An antibody Fv against a HutD/Ves family protein

The binder covers a patch of short strands and loops near the C-terminus of a HutD/Ves family protein from Micrococcaceae. This surface mixes nonpolar side chains with charged ones and with exposed backbone groups available for hydrogen bonding.

Target sequence: MPGSNSSGSTTGAVRSVLYASLLPPVHWKNGGGITREIALAPQGAGYADFDWRLSLADIVESGPFSSLPGVDRHFLMGTKGSLKMIIDGRPRQLALGSRAVFAGEADVAVEVIQGPTRNLNLMTRREVCGGSIEMLQIRAPFLVGAGRGPVAVVVLAGTVELKDGTTLEPFHVLIPGPDEEPVLGHDALVAAVRVWRKPPA

Starting Fv: VH: EVQLQESGPGLVKPSETLSLTCTVSGDSISDYFWNWIRQPPGRALEWMGYILRSGNTRYSLSLRSRITISRDTSKNQYSLRLSSVTAADTAMYYCALTDWDTFAMDYWGQGTTVTVSS VL: DIVLTQSPSSLSASVGDRVTITCRASESLSYNGKNYLHWFQQKPGKAPKLLIYLASNLQSGVPSRFSGSGSGTDFTLTISSLQPEDFATYYCQQNFYGLYTFGQGTKLEIK

Here is the predicted structure of the unmutated complex.
């Protein structure tokens, strides 16, 4: 969790670990899936005033995505399976590790070919920040923290080991702290989630 | 300050199991990779494997069918077992710790010689 | 396994000389802005001593005449002004992928 608060700042965030599958689910109105919020900034923000928001979405049935004006969406398919995503009438096939970036205003629907699937969704408020989700194999110790690098690391396959012996399993999430910290992979595939501030327009 | 000491038999018969223990003193060893390295006489250093705080191990590909590294957290010790030894396993054996921050082996034991001979 | 090849296998030099030793990796050791290559000094009958970690960082207590450089597949250890205590065997070592290997060593002898 970021360490800032507006009423009398306590310095220093600490690293945290989340099991995303245990986070409170929010069922979609259309019944086609559930969403679990992993992280957002600023803390306590809603849909109208987040700068960015990371969520895990279970897509069970075909259906449309909600429109989110002023937001860019960064989608990564995090499990095996097959989806067909249609963005403004243009179809794309998605598999594990496939990415899609689209405007929140875009007309987007998904067809589940082989599901259900678990998917990461990073939303960034277009005027405030950009972001990315990249899938990578951890080949050597992967450095996180120090006020730069990913805002979250999500395990997709294999395991990740922290210095204190903590082991992260698929869909565990590391929220890095302010200090640089290595993570070691054991046949590990992760999603590295990055966010950056944009200069004022 | 961390100090390491290898111990075990200096002579092992062919086809038997080589068994060594590394005793670590000083600070907690939970923040390190716990390695075994060997060096045959006049030859280069050879990394054998490590064990982590979690109990996870990694072994060199050439030895992985014959090697086991284990730890005894109650005694600040970790052990090497190498089965089915031959004369080619005659070497100086070192324990060493890899630092999680530098990923380098910055603490080494003094080494112990093991000879494989009938 | 990633193979490390050191050059030269041995060399003779005099006190005060500048010495360079190279290490070539069979594949890149660069990952996330770091190069997973380390340098060790070993004197006869002694355990190896760490000199340089992550290609270019001088280990605490090591004299500043030692330096490391390089990236990717090509790395160099430099001793800027050789001292009598520097005659030893030098090893490069990598731990990319978490599987460690050593170079074959470079023996540095007094001329």
């Amino acid at each position: 969790m970021p360490g800032s608060n507006s009423s009398g700042s306590t310095t220093g965030a600490v690293r945290s670990v989340l099991y995303a599958s245990l986070l409170p689910p929010v069922h979609w109105k259309n019944g086609g899936g559930i969403t679990r919020e992993i992280a957002l900034a600023p803390q306590g923000a809603g849909y109208a005033d987040f700068d960015w928001r990371l969520s895990l979405a279970d897509i069970v049935e075909s259906g449309p995505f909600s429109s989110l004006p002023g937001v860019d969406r960064h989608f990564l398919m995090g499990t095996k399976g097959s989806l067909k995503m249609i963005i403004d009438g243009r179809p794309r096939q998605l598999a594990l590790g496939s990415r899609a970036v689209f405007a929140g205003e875009a007309d987007v629907a998904v067809e589940v070919i082989q599901g259900p699937t678990r998917n990461l969704n990073l939303m960034t408020r277009r005027e405030v920040c950009g972001g990315s989700i990249e899938m990578l194999q951890i080949r050597a110790p992967f450095l996180v923290g120090a006020g730069r690098g990913p805002v979250a690391v999500v395990v997709l396959a294999g395991t990740v080991e922290l210095k204190d012996g903590t082991t992260l399993e698929p869909f565990h999430v590391l929220i890095p702290g302010p200090d640089e910290e290595p993570v070691l992979g054991h046949d590990a595939l992760v999603a590295a989630v990055r966010v950056w501030r944009k200069p004022p327009a | 300050e961390v100090q390491l000491q290898e111990s075990g038999p200096g002579l092992v018969k062919p086809s038997e199991t080589l068994s060594l223990t590394c005793t670590v003193s000083g600070d907690s060893i939970s923040d390190y990779f716990w390695n075994w390295i060997r060096q045959p006489p006049g030859r280069a250093l050879e990394w054998m494997g490590y064990i982590l705080r979690s109990g996870n191990t990694r072994y060199s590909l050439s030895l992985r069918s014959r090697i086991t590294i284990s730890r005894d957290t109650s005694k600040n010790q970790y052990s090497l077992r190498l089965s089915s030894v031959t004369a080619a396993d005659t070497a100086m054996y070192y324990c060493a710790l890899t630092d999680w921050d530098t990923f380098a082996m910055d603490y080494w034991g003094q080494g112990t010689t093991v000879t494989v001979s009938s | 396994d990633i193979v490390l090849t050191q050059s030269p296998s041995s060399l003779s030099a005099s006190v005060g000389d500048r010495v360079t030793i190279t290490c070539r990796a069979s594949e890149s050791l660069s990952y996330n802005g770091k190069n997973y290559l380390h340098w060790f000094q070993q004197k006869p009958g002694k355990a190896p001593k760490l000199l340089i970690y992550l290609a270019s960082n001088l280990q605490s207590g090591v004299p500043s005449r030692f330096s490391g450089s390089g990236s990717g597949t090509d790395f160099t250890l430099t001793i800027s002004s050789l001292q009598p205590e520097d005659f030893a065997t030098y090893y490069c070592q990598q731990n990319f992928y978490g599987l460690y290997t050593f170079g074959q060593g470079t023996k540095l002898e007094i001329k």

Numbering runs sequentially along each chain, and binder residues are marked VH or VL. All structures and outcomes here are computed, from comparisons of predicted interfaces, and none is measured. Each round is judged against the parent sequence, the best design up to that point.

At the start, VL lies along target residues Gln137 to Leu143. VH meets the stretch from Glu161 to Gly165, along with Pro141 and the strand holding Pro182, Leu184 and His186.

Round 1. VH Leu52Lys gives a far lower predicted affinity. In the parent sequence this CDR-H2 leucine rests against target Glu161. A lysine might seem a natural partner for that acid, but the variant cannot be placed on the target with confidence. The site may need a compact nonpolar side chain more than an opposite charge. The replacement is dropped.

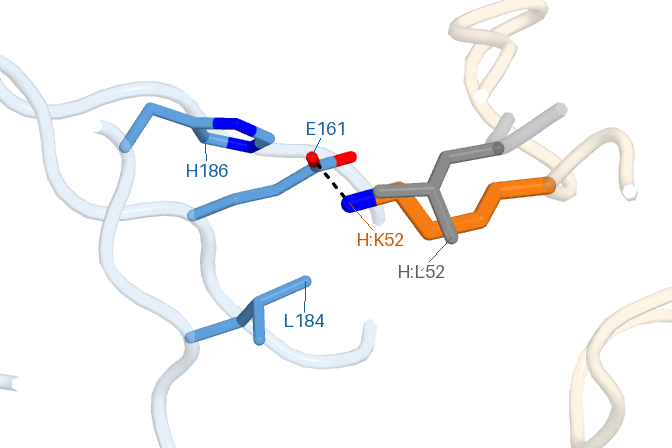
VH Leu52Lys is shown with target Glu161, Leu184 and His186, with the old side chain gray, the new one orange and target residues blue. Each close-up shows one of several predicted models, with close polar atoms joined by dashes; only those that persist from model to model count as bonds in the text.

Round 2. With VL Tyr36Ile and VL Tyr97Gln together, predicted affinity is lower. VL Tyr36, in CDR-L1, lies against target Ala140 and Pro141 and hydrogen-bonds to the Pro141 backbone. VL Tyr97, in CDR-L3, contacts target Arg139 and forms a backbone-to-backbone hydrogen bond with it. No reliable complex emerges for the variant. Losing aromatic cover over this loop is a plausible cause, though either replacement could be responsible, and neither is kept.

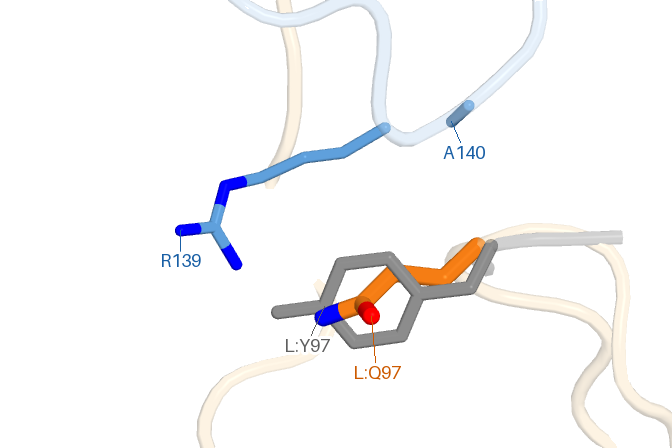
VL Tyr97Gln is shown with target Arg139 and Ala140.

Round 3. VH Trp100His sends predicted affinity far lower. This CDR-H3 tryptophan spans target Leu162, Lys163, Pro182 and Leu184, and with histidine the binding arrangement becomes uncertain. The smaller, more polar ring probably cannot cover the same nonpolar surface. Tryptophan stays.

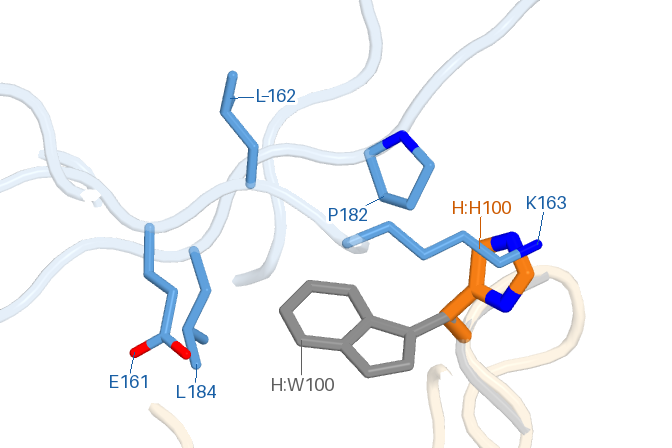
VH Trp100His, laid onto the earlier design's pose, is shown with target Glu161, Leu162, Lys163, Pro182 and Leu184.

Round 4. Predicted affinity is far lower with VH Ser54Arg. The CDR-H2 serine hydrogen-bonds to target Glu161, while the arginine variant yields no trustworthy placement. As in round 1, adding a positive charge near this glutamate does not help, perhaps because a long side chain fits poorly here. The starting design remains the parent sequence.

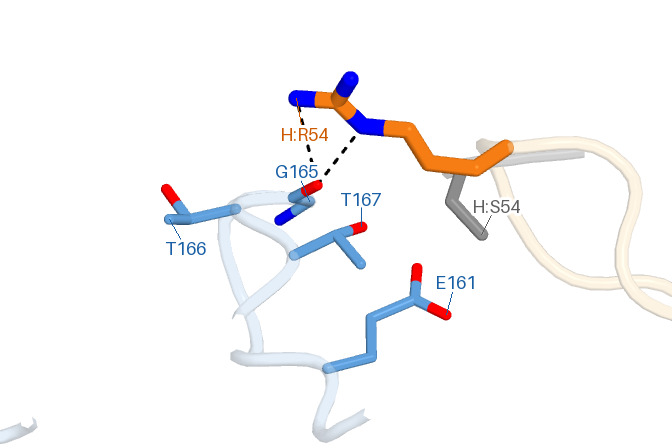
VH Ser54Arg is shown with target Glu161, Gly165, Thr166 and Thr167.

Round 5. VL Tyr31Gln and VL Lys34Arg, both in CDR-L1, together give higher predicted affinity. The tyrosine lies along target Ile138, Arg139, Ala140 and Phe142 and hydrogen-bonds to the Gln137 backbone. Glutamine keeps the Ala140 contact and bonds to the backbone of Arg139, Ala140 and Pro141. VL Arg34 touches target Leu143 just as the lysine does, and VH Ser54 gains contact with target Gly165. An amide suits exposed backbone because it both donates and accepts hydrogen bonds, but the gain cannot be assigned to one replacement. Both enter the parent sequence.

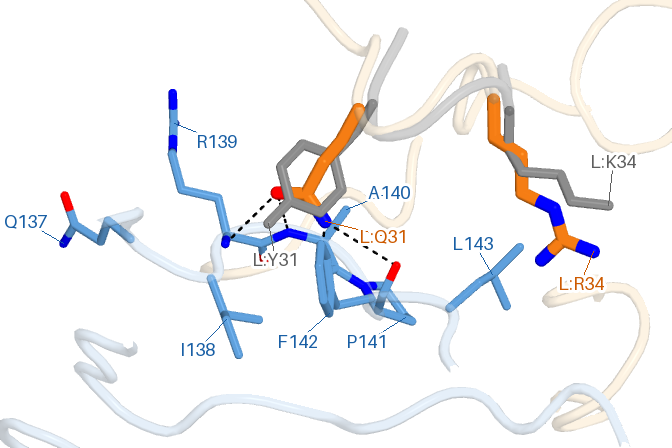
VL Tyr31Gln and VL Lys34Arg are shown with target residues Gln137 through Leu143.

Round 6. For VL Asn32Gln, predicted affinity is far higher. The CDR-L1 asparagine touches only target Phe142. Glutamine contacts Phe142 and Leu143, hydrogen-bonds to the Leu143 backbone and makes a backbone-mediated hydrogen bond with target Arg148. Its extra methylene probably lets the amide reach the strand while adding nonpolar contact. Elsewhere, VH Asn56 gains a hydrogen bond and contact with target His186, VH Ser54 leaves Gly165, and VL Tyr97 loses its backbone bond to Arg139. The replacement is carried forward.

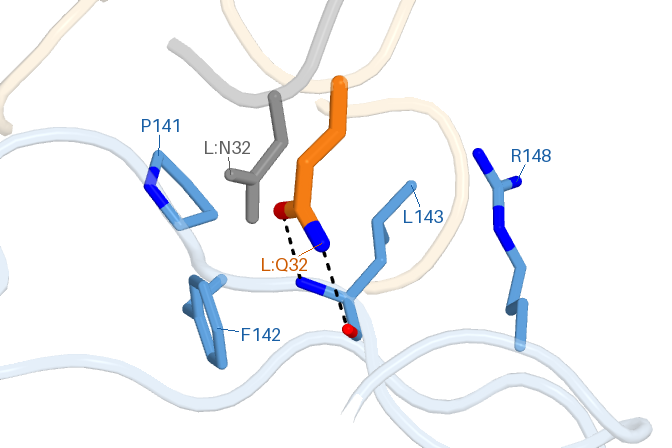
VL Asn32Gln is shown with target Pro141, Phe142, Leu143 and Arg148.

Round 7. VH Phe33Ile leaves predicted affinity about the same. The CDR-H1 phenylalanine sits against target Leu184, which isoleucine only grazes. VH Leu52 now contacts Leu184 and may compensate. Nearby, VH Asn56 lets go of target His186, while VH Arg58 settles against that histidine and loses its bond to the Gly185 backbone. The parent sequence keeps phenylalanine.

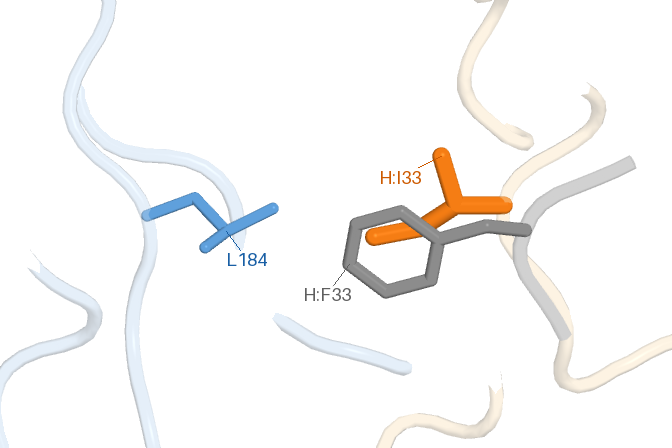
VH Phe33Ile is shown with target Leu184.

Round 8. Combining VH Arg53Thr with VH Trp100Arg results in far lower predicted affinity. VH Arg53, in CDR-H2, lies against target Asp164 and bonds to its backbone, whereas threonine finds no lasting partner. VH Arg100 forms a salt bridge with target Glu161 but gives up the tryptophan's contacts with Leu162, Lys163, Pro182 and Leu184. VH Asp31 also loses touch with Lys163. Round 3 suggests that removing tryptophan could suffice to explain the drop, so the cost of threonine is unknown. Both are discarded.

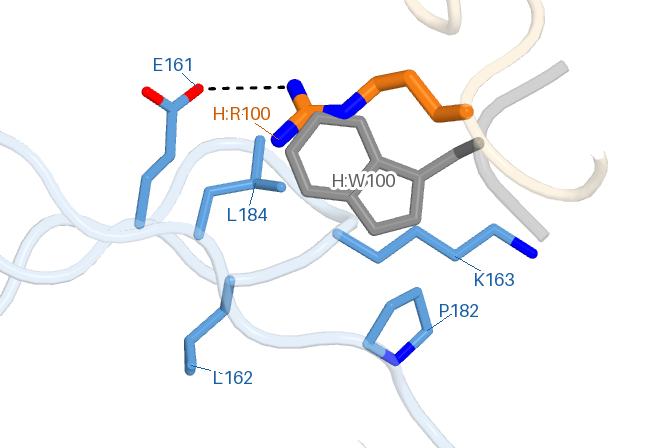
VH Trp100Arg is shown with target Glu161, Leu162, Lys163, Pro182 and Leu184.

Round 9. After VL Tyr36Phe, predicted affinity is essentially unchanged. Removing the hydroxyl ends this residue's hydrogen bond to the target Pro141 backbone, but the ring stays against Pro141 and also meets Ala140. VL Arg34 picks up a bond to the Pro141 backbone, and VH Asn56 loses His186. The hydroxyl appears dispensable, at least when a neighbor can stand in. The replacement is not adopted.

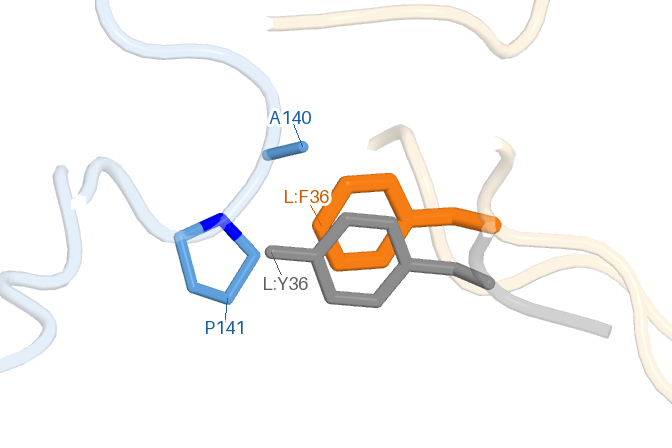
VL Tyr36Phe is shown with target Ala140 and Pro141.

Round 10. VL Arg34Val makes little difference to predicted affinity. Arginine lies against target Leu143, and the shorter valine hardly reaches it. Neither that contact nor the positive charge seems to contribute much in this parent sequence, which keeps arginine.

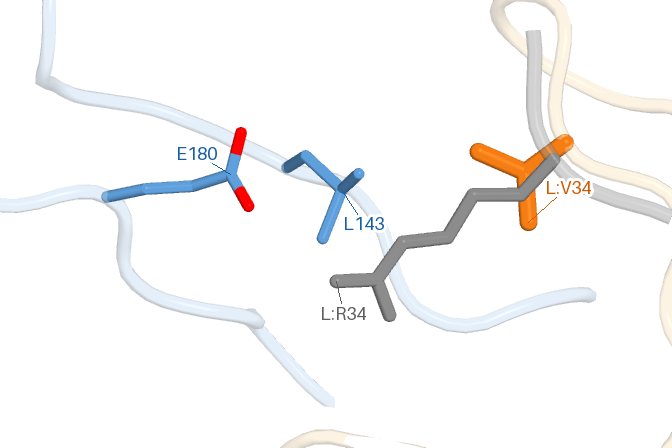
VL Arg34Val is shown with target Leu143 and Glu180.

Round 11. Pairing VH Trp100Gln with VL Tyr36Ile makes predicted affinity far lower. The replacements remove the indole that covers target Leu162, Lys163, Pro182 and Leu184, and the ring that contacts and bonds to Pro141. The resulting complex is too uncertain to read. This fits the other losses of VH Trp100, although VL Tyr36Ile may contribute. Neither is retained.

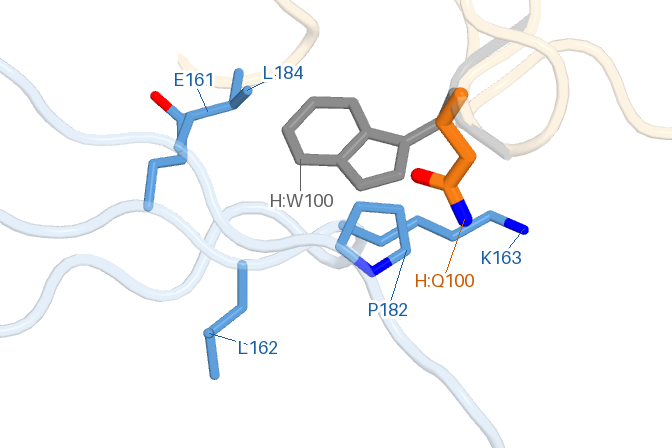
VH Trp100Gln, laid onto the earlier design's pose, is shown with target Glu161, Leu162, Lys163, Pro182 and Leu184.

Round 12. With VH Asp31Trp and VH Ser54Asn, predicted affinity holds roughly level. In CDR-H1, tryptophan touches target Lys163 as aspartate does. VH Asn54 trades the serine's bond to target Glu161 for contact with Gly165 and hydrogen bonds to its backbone and to Thr167, while VH Asn56 loses His186. A small polar residue at VH 54 seems able to find other partners, though opposing effects of the pair could be canceling. The parent sequence stands.

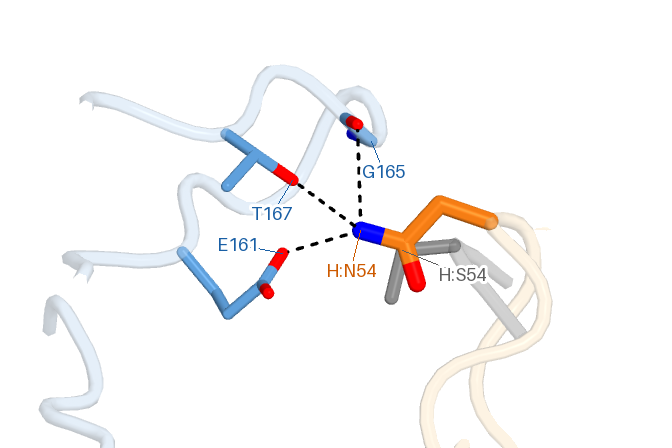
VH Ser54Asn is shown with target Glu161, Gly165 and Thr167.

Round 13. VH Arg58Asn together with VL Gln31Ser yields higher predicted affinity. The CDR-H2 arginine hydrogen-bonds to target His186 and the Gly185 backbone, while asparagine makes no consistent contact. VL Gln31, which in this parent sequence contacts target Ala140 and bonds to the Pro141 backbone, becomes a serine that only brushes them. Both positions lose interactions, so the contacts do not explain the gain. Both replacements are carried forward.

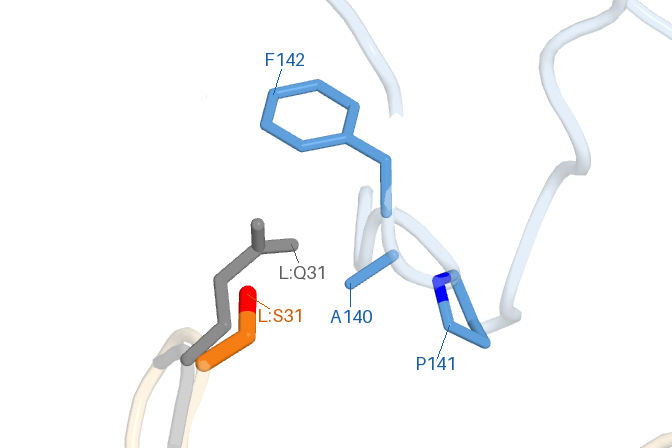
VL Gln31Ser is shown with target Ala140, Pro141 and Phe142.

Round 14. Predicted affinity stays about even with VH Asn58Tyr. Where asparagine has no steady partner, tyrosine hydrogen-bonds to target Glu161 and rests against His186. VH Tyr50 also gains a bond to His186, VH Ser54 touches Gly165 and VH Asn56 touches Glu161. These added contacts bring no clear benefit, and asparagine stays.

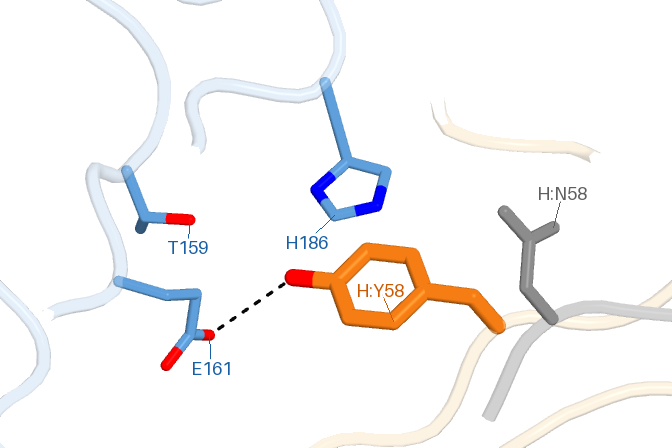
VH Asn58Tyr is shown with target Thr159, Glu161 and His186.

The best design overall comes from round 13 and differs from the start by VH Arg58Asn, VL Tyr31Ser, VL Asn32Gln and VL Lys34Arg. Its interface is modelled with confidence, and its predicted affinity is far higher than the starting design's.

Final Fv: VH: EVQLQESGPGLVKPSETLSLTCTVSGDSISDYFWNWIRQPPGRALEWMGYILRSGNTNYSLSLRSRITISRDTSKNQYSLRLSSVTAADTAMYYCALTDWDTFAMDYWGQGTTVTVSS VL: DIVLTQSPSSLSASVGDRVTITCRASESLSSQGRNYLHWFQQKPGKAPKLLIYLASNLQSGVPSRFSGSGSGTDFTLTISSLQPEDFATYYCQQNFYGLYTFGQGTKLEIK

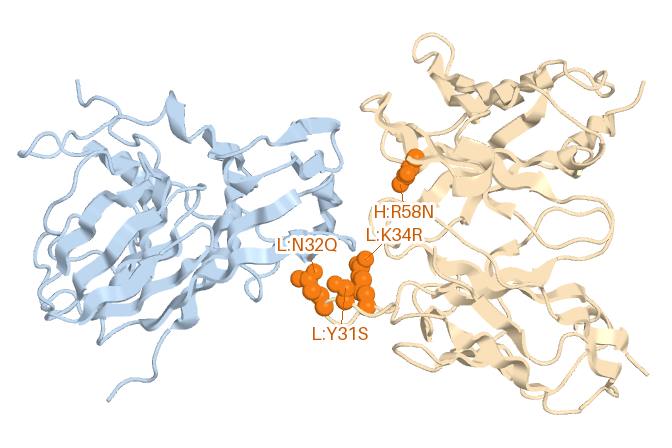
The whole final complex is shown with the target pale blue, the binder pale orange and side chains that differ from the start as orange spheres.

The predictions favor a large aromatic side chain over target Leu162, Lys163, Pro182 and Leu184. VH Trp100 fills that role, supported by VH Phe103 on Pro141, Pro182 and Leu184, and by a salt bridge from VH Asp101 to Lys163. They also favor glutamine at VL 32, long enough to contact target Phe142 and Leu143 and bond to the strand's backbone. Around target Glu161, they favor leucine at VH 52 and small, neutral hydrogen-bonding residues such as VH Ser54 and Asn56. Aromatic rings at VL 36 and VL 97 are worth keeping against target Pro141 and Arg139, though neither ring is removed on its own.

VH 33, VH 58, VL 31 and VL 34 appear more tolerant, and extra contacts there need not raise predicted affinity. The changes to avoid are replacing VH Trp100 with a polar or charged residue and placing long positive side chains at VH 52 or VH 54 beside target Glu161.